# Nanobody interactions with a macro domain-containing protein

Target, a macro domain-containing protein: MYSMKINNTKIYLARGDITDFDVDAIVNAANTDLILGGGVAGAIRLKGGPSIQEECNKHGRIPLGGATITNGGNLKAKYVIHAASMHLGGKTTASSLRDSVINSLKIAEQYKLSSIAFPAIGTGIAGFSLIECAKIIRTVFEDFFNNHSSYLREVYMVLYSHGDFEVFKQNFL

Starting nanobody, numbered sequentially along the chain: DVQLQESGGGLVQAGGSLRLSCAASGSLVSLLAVGWWRQAPGKEREFVARILGNGDIKLADSVKGRFTISIDSAENTLALQMNRLKPEDTAVYYCFAVKNGEYWGQGTQVTVSS

Folding the sequences together gives this model.
Amino acid sequence: MYSMKINNTKIYLARGDITDFDVDAIVNAANTDLILGGGVAGAIRLKGGPSIQEECNKHGRIPLGGATITNGGNLKAKYVIHAASMHLGGKTTASSLRDSVINSLKIAEQYKLSSIAFPAIGTGIAGFSLIECAKIIRTVFEDFFNNHSSYLREVYMVLYSHGDFEVFKQNFL
Amino acid sequence: DVQLQESGGGLVQAGGSLRLSCAASGSLVSLLAVGWWRQAPGKEREFVARILGNGDIKLADSVKGRFTISIDSAENTLALQMNRLKPEDTAVYYCFAVKNGEYWGQGTQVTVSS
């Protein structure tokens, strides 16, 4: 397992299906309408069951770069944090990615979570560069964990494919 | 899988109107979302309008007051009524839907001449 430590938080690079992770929260690559369509969001809907989308519907729309939290349904994770880096059918930008990761971490602090798992937000249908995603998330984690006393003890960056994992290994760690 | 087929595109003078239609292979009212995106030459695809499964409608600021999006449940079609068209509206217009994933039509060309 590839890892680093920033302040009191261990950050792991992991390969696997994020929906299988036994953590306090997993992060969804969400859109601002909180519609669980395809990719990571689709897997969360299918494996977590209908209660996650039902709670998303009660939230309604959130701002671009925003985040919100829902139940984890049938997932091992207690919660899903929805990082809205794009509009439905739209694209992720550097600023929307950055803001959505920051806001996801802030929610994790509000809930005093000990563990969280992130996917490569915005790199699927939303079209954001995997290399740039790795660099932006690394920078956000460095800034956040060096400048805050965090309840988060374990953070996982979860990549599904071997190719995506290798890109993150070279650009994130 | 959801199959989507756009129609109604064409050439129109500035200030004119067009109505786009999108036929779907399954019930539109059972989908999580349906909508329209467009792509002008040399530009990135941009949001135009969408309807969520709960009936919520959103239009892009650039088309508010000129475009109307609707579902005809009897015909099972998604419509985009486009009024007071401008040359800036020239693009390929794509129908999209969300069910167990995101599905896109082939697109229909809209050309607005000055």

Every structure here is a prediction, and every binding outcome is inferred from those predictions without experimental measurement.

## CDR2 and the target surface around D33

Step 1 makes the binder replacement R50Q, which is expected to enhance affinity greatly. In the starting design, R50 of CDR2 forms a salt bridge with target D33 but also lies near the positive charge of target R61. Glutamine hydrogen-bonds to D33 without carrying a charge, so the gain plausibly comes from keeping a polar partner while relieving repulsion. The binder's framework R45 also gains a hydrogen bond to the backbone of target L88. Q50 is carried forward.

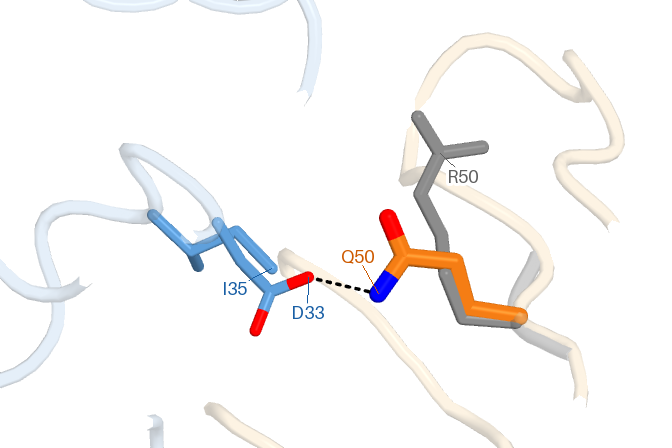
R50Q near target D33 and I35, with the old binder laid onto the new pose, the old side chain gray, the new one orange and target residues blue. Only one of the repeated predictions is pictured each time, with dashes for its possible hydrogen bonds; the text goes by what most predictions agree on, which may be fewer bonds.

Step 2 introduces L32V+L52V+N54G, and a large reduction in affinity is predicted. In the best design so far, binder L32 rests against target I35 and R45, binder L52 against I35 and N57, and binder N54 just grazes N57. The variant cannot be placed reliably on the target. Shortening both leucines may leave I35 poorly covered, although the three replacements cannot be separated.

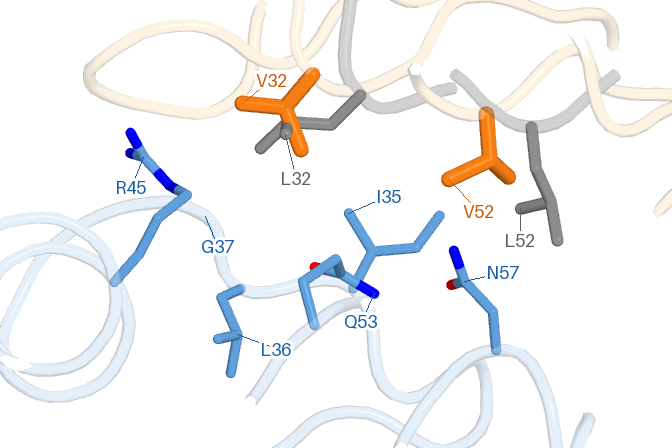
L32V and L52V, shown with target I35, L36, G37, R45, Q53 and N57.

In step 3, Q50H is expected to reduce affinity sharply. Histidine loses the hydrogen bond to target D33 and makes only marginal contact with D33, R61 and L88. Binder W37 loses its contact with target H87, and binder R45 its bond to the L88 backbone, although binder K99 gains a backbone hydrogen bond to target R45. The rigid ring probably cannot present a donor where the flexible glutamine does. Q50 stays.

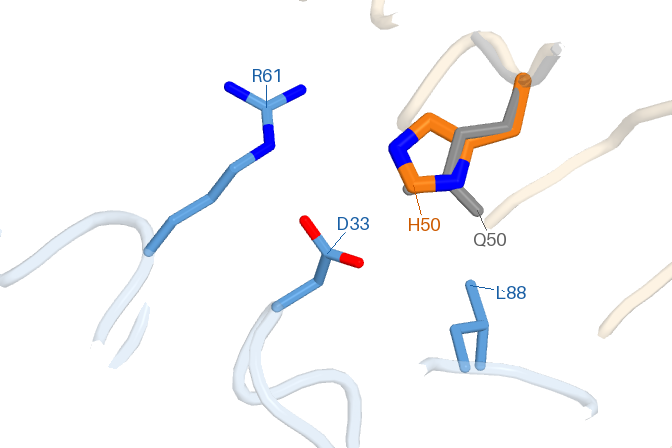
Q50H with target D33, R61 and L88, the old binder laid onto the new pose.

Step 4, Q50R+G53S+N100D, also lowers the expected affinity by a wide margin. The salt bridge from binder position 50 to target D33 returns, but three framework contacts disappear: W37 with target H87, F47 with target R61, and binder R45 with the L88 backbone. Binder position 53 still has no consistent partner, and position 100 remains peripheral. The result agrees with step 1 in disfavoring arginine at 50, though the other replacements may contribute.

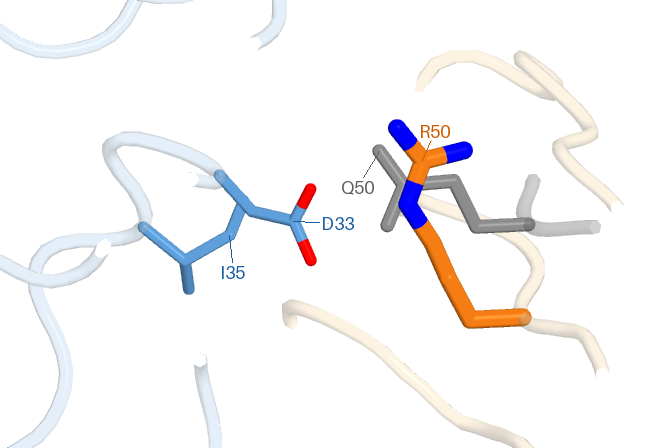
Q50R beside target D33 and I35.

## The CDR loops facing target R45 and N57

Step 5 tests K99S, which leaves predicted affinity essentially unchanged. Either residue at this CDR3 position only skims target G37 and R45, suggesting that the lysine's length and charge contribute little. The replacement is not adopted at this step.

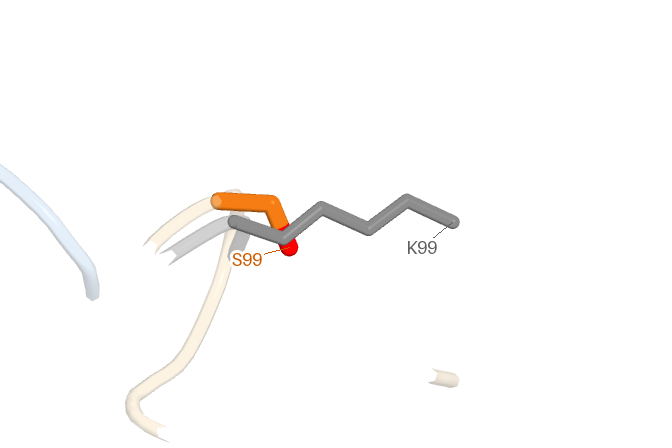
K99S, with no target residue near enough to be drawn.

With L52I in step 6, affinity is expected to fall. Leucine at this CDR2 position reaches both target I35 and N57, whereas isoleucine meets only N57. A new backbone hydrogen bond from binder K99 to target R45 evidently does not compensate. Isoleucine has the same size as leucine but branches nearer the backbone, so shape probably matters here as well as hydrophobicity. L52 is retained.

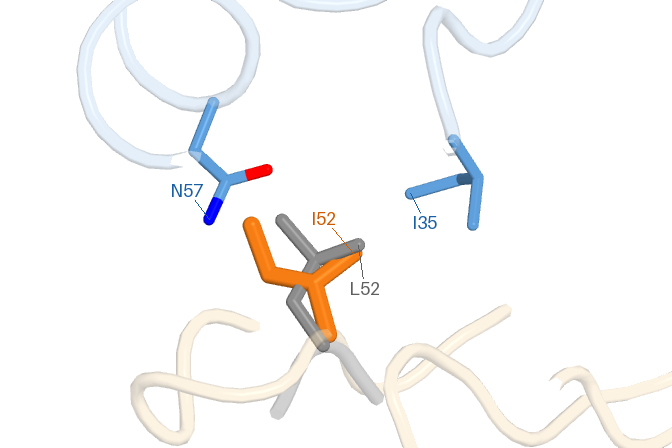
L52I with target I35 and N57.

Step 7 combines K58R+K99S and is expected to enhance affinity. Binder K58 makes only glancing contact with target N57 and G60. Arginine instead hydrogen-bonds to the N57 backbone and lies against G60 and R61, a role suited to its flat guanidinium group with several donors. S99 remains at the margin, near target L36, G37 and R45. Because K99S alone was neutral, K58R is the likely source of the gain. Both replacements enter the best design so far.

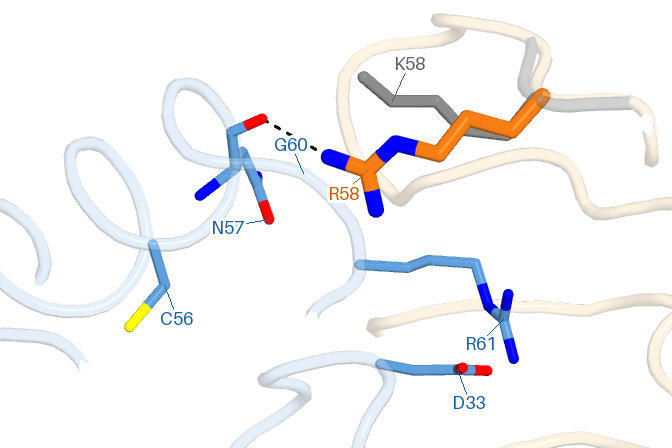
K58R with target D33, C56, N57, G60 and R61.

For step 8, Q50G+R58L+F96L, the prediction is a steep loss of affinity. Glycine cannot supply the side-chain hydrogen bond to target D33, leucine at 58 cannot supply the one to the N57 backbone, and leucine at 96 removes the aromatic ring that meets target L88. No dependable binding arrangement emerges, and the loss cannot be assigned to any one change.

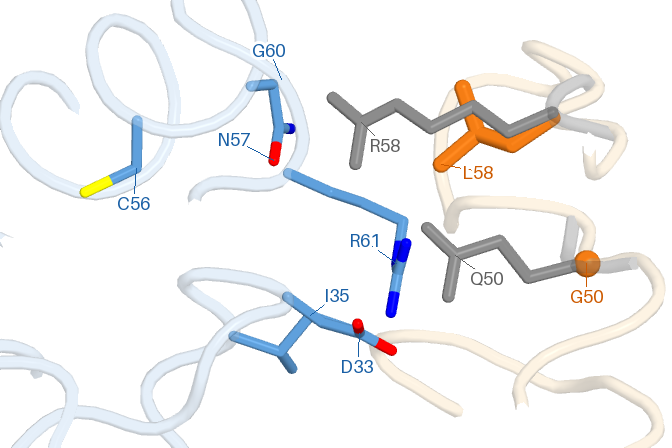
R58L and Q50G with target D33, I35, C56, N57, G60 and R61, the variant laid onto the earlier design's pose.

Step 9 applies L32G+S99D+N100S and is expected to reduce affinity severely. In the best design so far, binder L32 covers target I35 and R45, binder N100 hydrogen-bonds to target R45, and S99 sits at the periphery. The variant's position on the target is uncertain. Aspartate might seem a natural partner for the nearby target arginine, but any benefit fails to offset the combined changes, which include losing the entire L32 side chain.

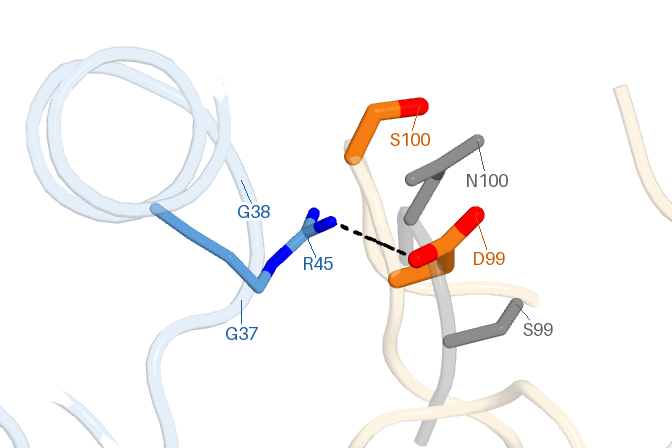
S99D and N100S near target G37, G38 and R45.

Step 10 brings in L31M+G53N+N54D, and expected affinity rises. Binder G53 has no persistent target contact, whereas N53 hydrogen-bonds to target N57, whose amide can both donate and accept. Binder position 31 has no stable partner before or after, and position 54 continues to brush N57. The new bond is the most visible explanation, but G53N is not tested alone. All three replacements are carried forward.

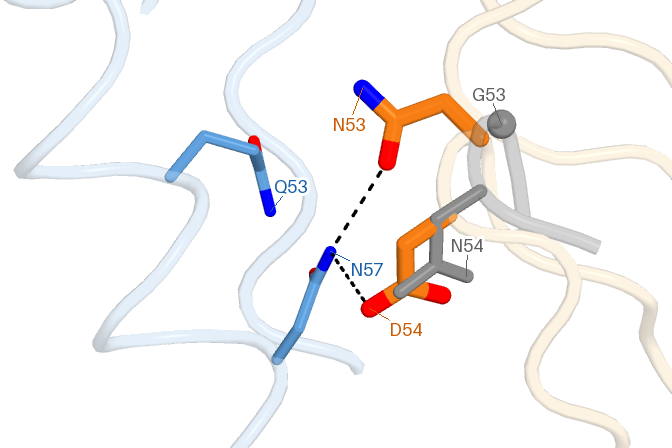
G53N and N54D with target Q53 and N57.

## Binder position 58 and the target loop at L88 and G89

In step 11, R58S is expected to reduce affinity greatly. Serine is too short to reproduce the arginine's bond to the target N57 backbone together with its contacts along G60 and R61, and no reliable complex is obtained. This single replacement shows how strongly the modelled interface depends on position 58. Since the earlier lysine supported a complex despite sparse contacts, length or positive charge may also matter. R58 stays.

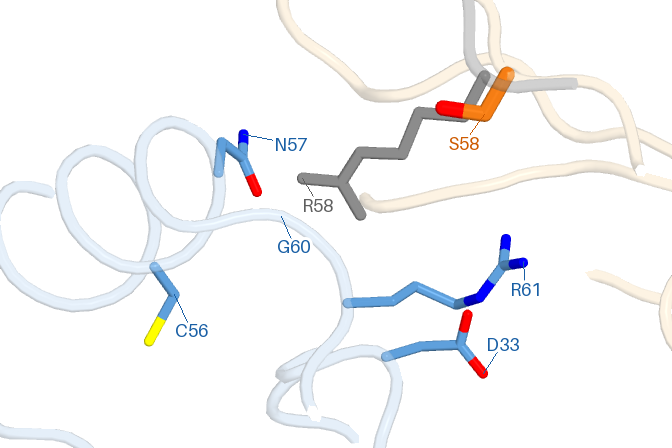
R58S with target D33, C56, N57, G60 and R61.

Step 12 makes Q50R+R58Y+E102Q, with a large predicted drop in affinity. These replacements alter the binder's partner for target D33, its partner for the N57 backbone, and CDR3 residue E102, which lies against target L88 and hydrogen-bonds to the G89 backbone. The variant has no well-defined placement. Arginine at 50 was already unfavorable, so this step says little about the other two changes.

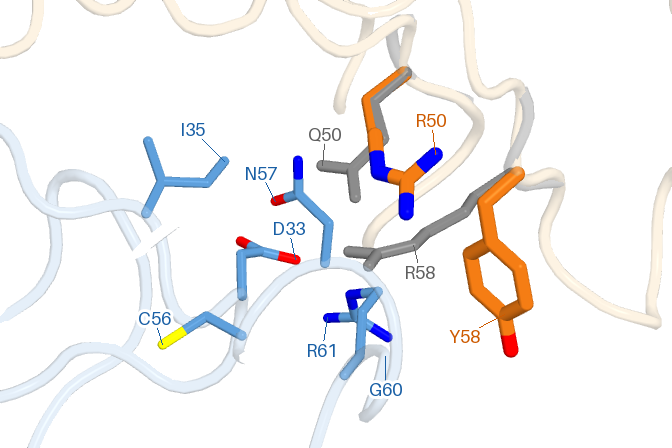
R58Y and Q50R with target D33, I35, C56, N57, G60 and R61, the variant laid onto the earlier design's pose.

Affinity is likewise expected to fall sharply in step 13, R58Y+S99R+E102Q. Binder Q50 is intact this time, yet the complex remains uncertain. Tyrosine may be unable to match arginine's flexible approach to the target N57 backbone, and R99 would put a positive charge near target R45, although lysine was tolerated there. With E102 also changed, neither explanation is established.

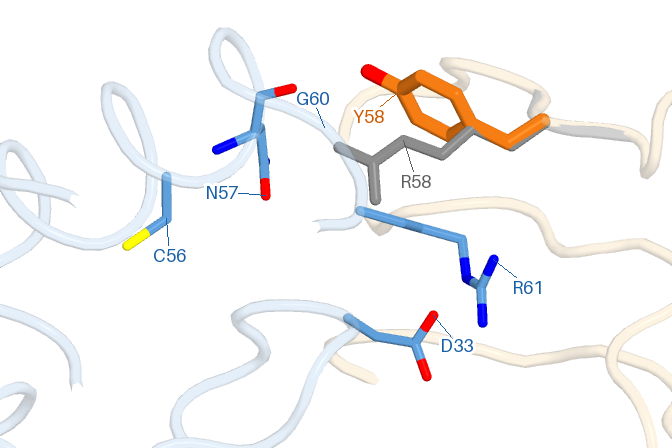
R58Y with target D33, C56, N57, G60 and R61, the variant laid onto the earlier design's pose.

Step 14 pairs N53I+E102Q and is expected to reduce affinity substantially. Isoleucine cannot make binder N53's side-chain hydrogen bond to target N57, while glutamine removes the negative charge beside target L88 and G89. No trustworthy docking results, even with Q50 and R58 preserved. Either replacement, or both, could be responsible.

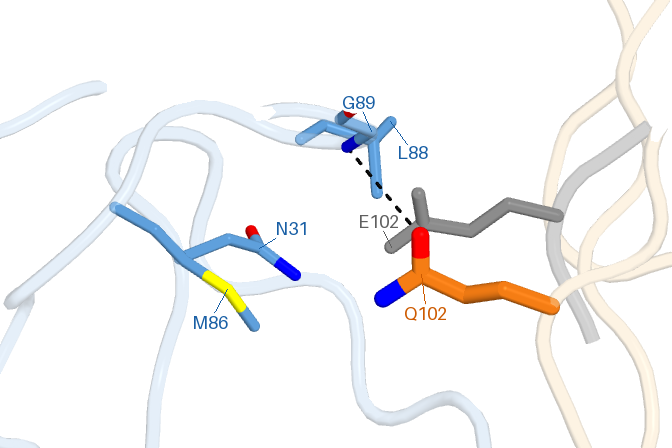
E102Q with target N31, M86, L88 and G89.

Step 15, N100S+E102Q, gives a much lower predicted affinity. Binder Q102 keeps both the contact with target L88 and the bond to the G89 backbone. Binder N100 only grazes target G37, G38 and R45 in the best design so far, whereas S100 forms a backbone-to-backbone hydrogen bond with G38. Binder R45 loses its bond to the L88 backbone, but the contacts otherwise do little to explain so large a drop. Neither replacement is kept.

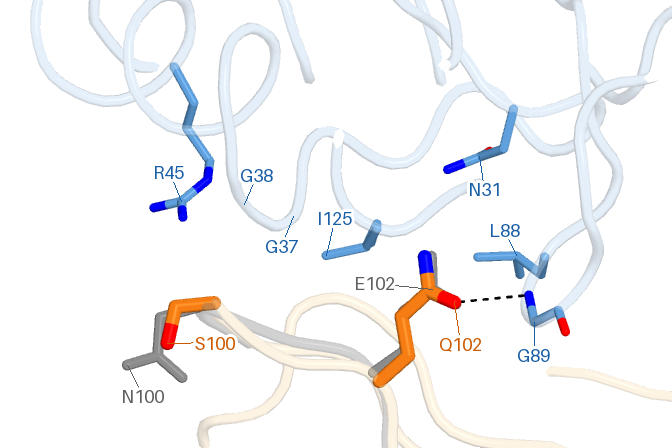
E102Q and N100S with target N31, G37, G38, R45, L88, G89 and I125.

## The interface as a whole

The best design overall comes from step 10 and carries L31M+R50Q+G53N+N54D+K58R+K99S. Its interface is confidently modelled, and its expected affinity is far above that of the starting nanobody.

Final sequence: DVQLQESGGGLVQAGGSLRLSCAASGSLVSMLAVGWWRQAPGKEREFVAQILNDGDIRLADSVKGRFTISIDSAENTLALQMNRLKPEDTAVYYCFAVSNGEYWGQGTQVTVSS

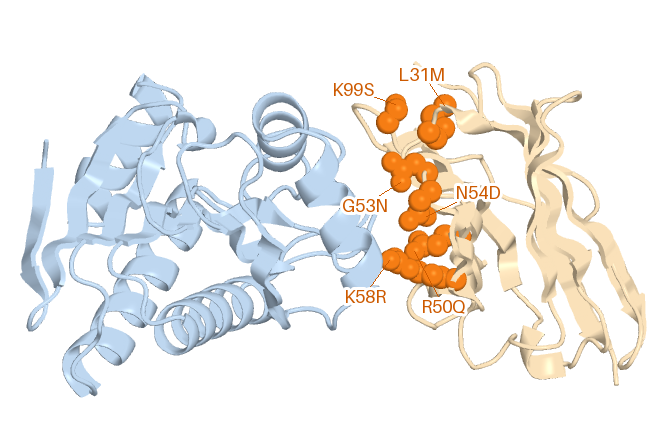
The whole final complex, with the target pale blue, the binder pale orange and side chains that differ from the start shown as orange spheres.

The predictions favor a precisely shaped polar face on CDR2. The best-supported choices are neutral glutamine at binder position 50, bonding to target D33 near R61, and arginine at 58, reaching the target N57 backbone, G60 and R61. Leucine is preferred to isoleucine at 52, where it meets N57 in the final model. Asparagine at 53 adds a hydrogen bond to N57, though its individual benefit is less certain.

The favored design also supplies nonpolar cover for two target residues: binder L32, A33 and V98 meet I35, while binder F96, V98 and W104 meet L88. Binder E102 and R45 hydrogen-bond to the target backbone at G89 and L88, respectively, and framework W37 and F47 rest against target H87 and R61. Binder position 99 accepts either lysine or serine.

The predictions argue against arginine or histidine at binder position 50, isoleucine at 52 and serine at 58. They also counsel caution over shortening L32, placing leucine or tyrosine at 58, or neutralizing E102, since every variant with those changes has much lower expected affinity, although none tests them alone.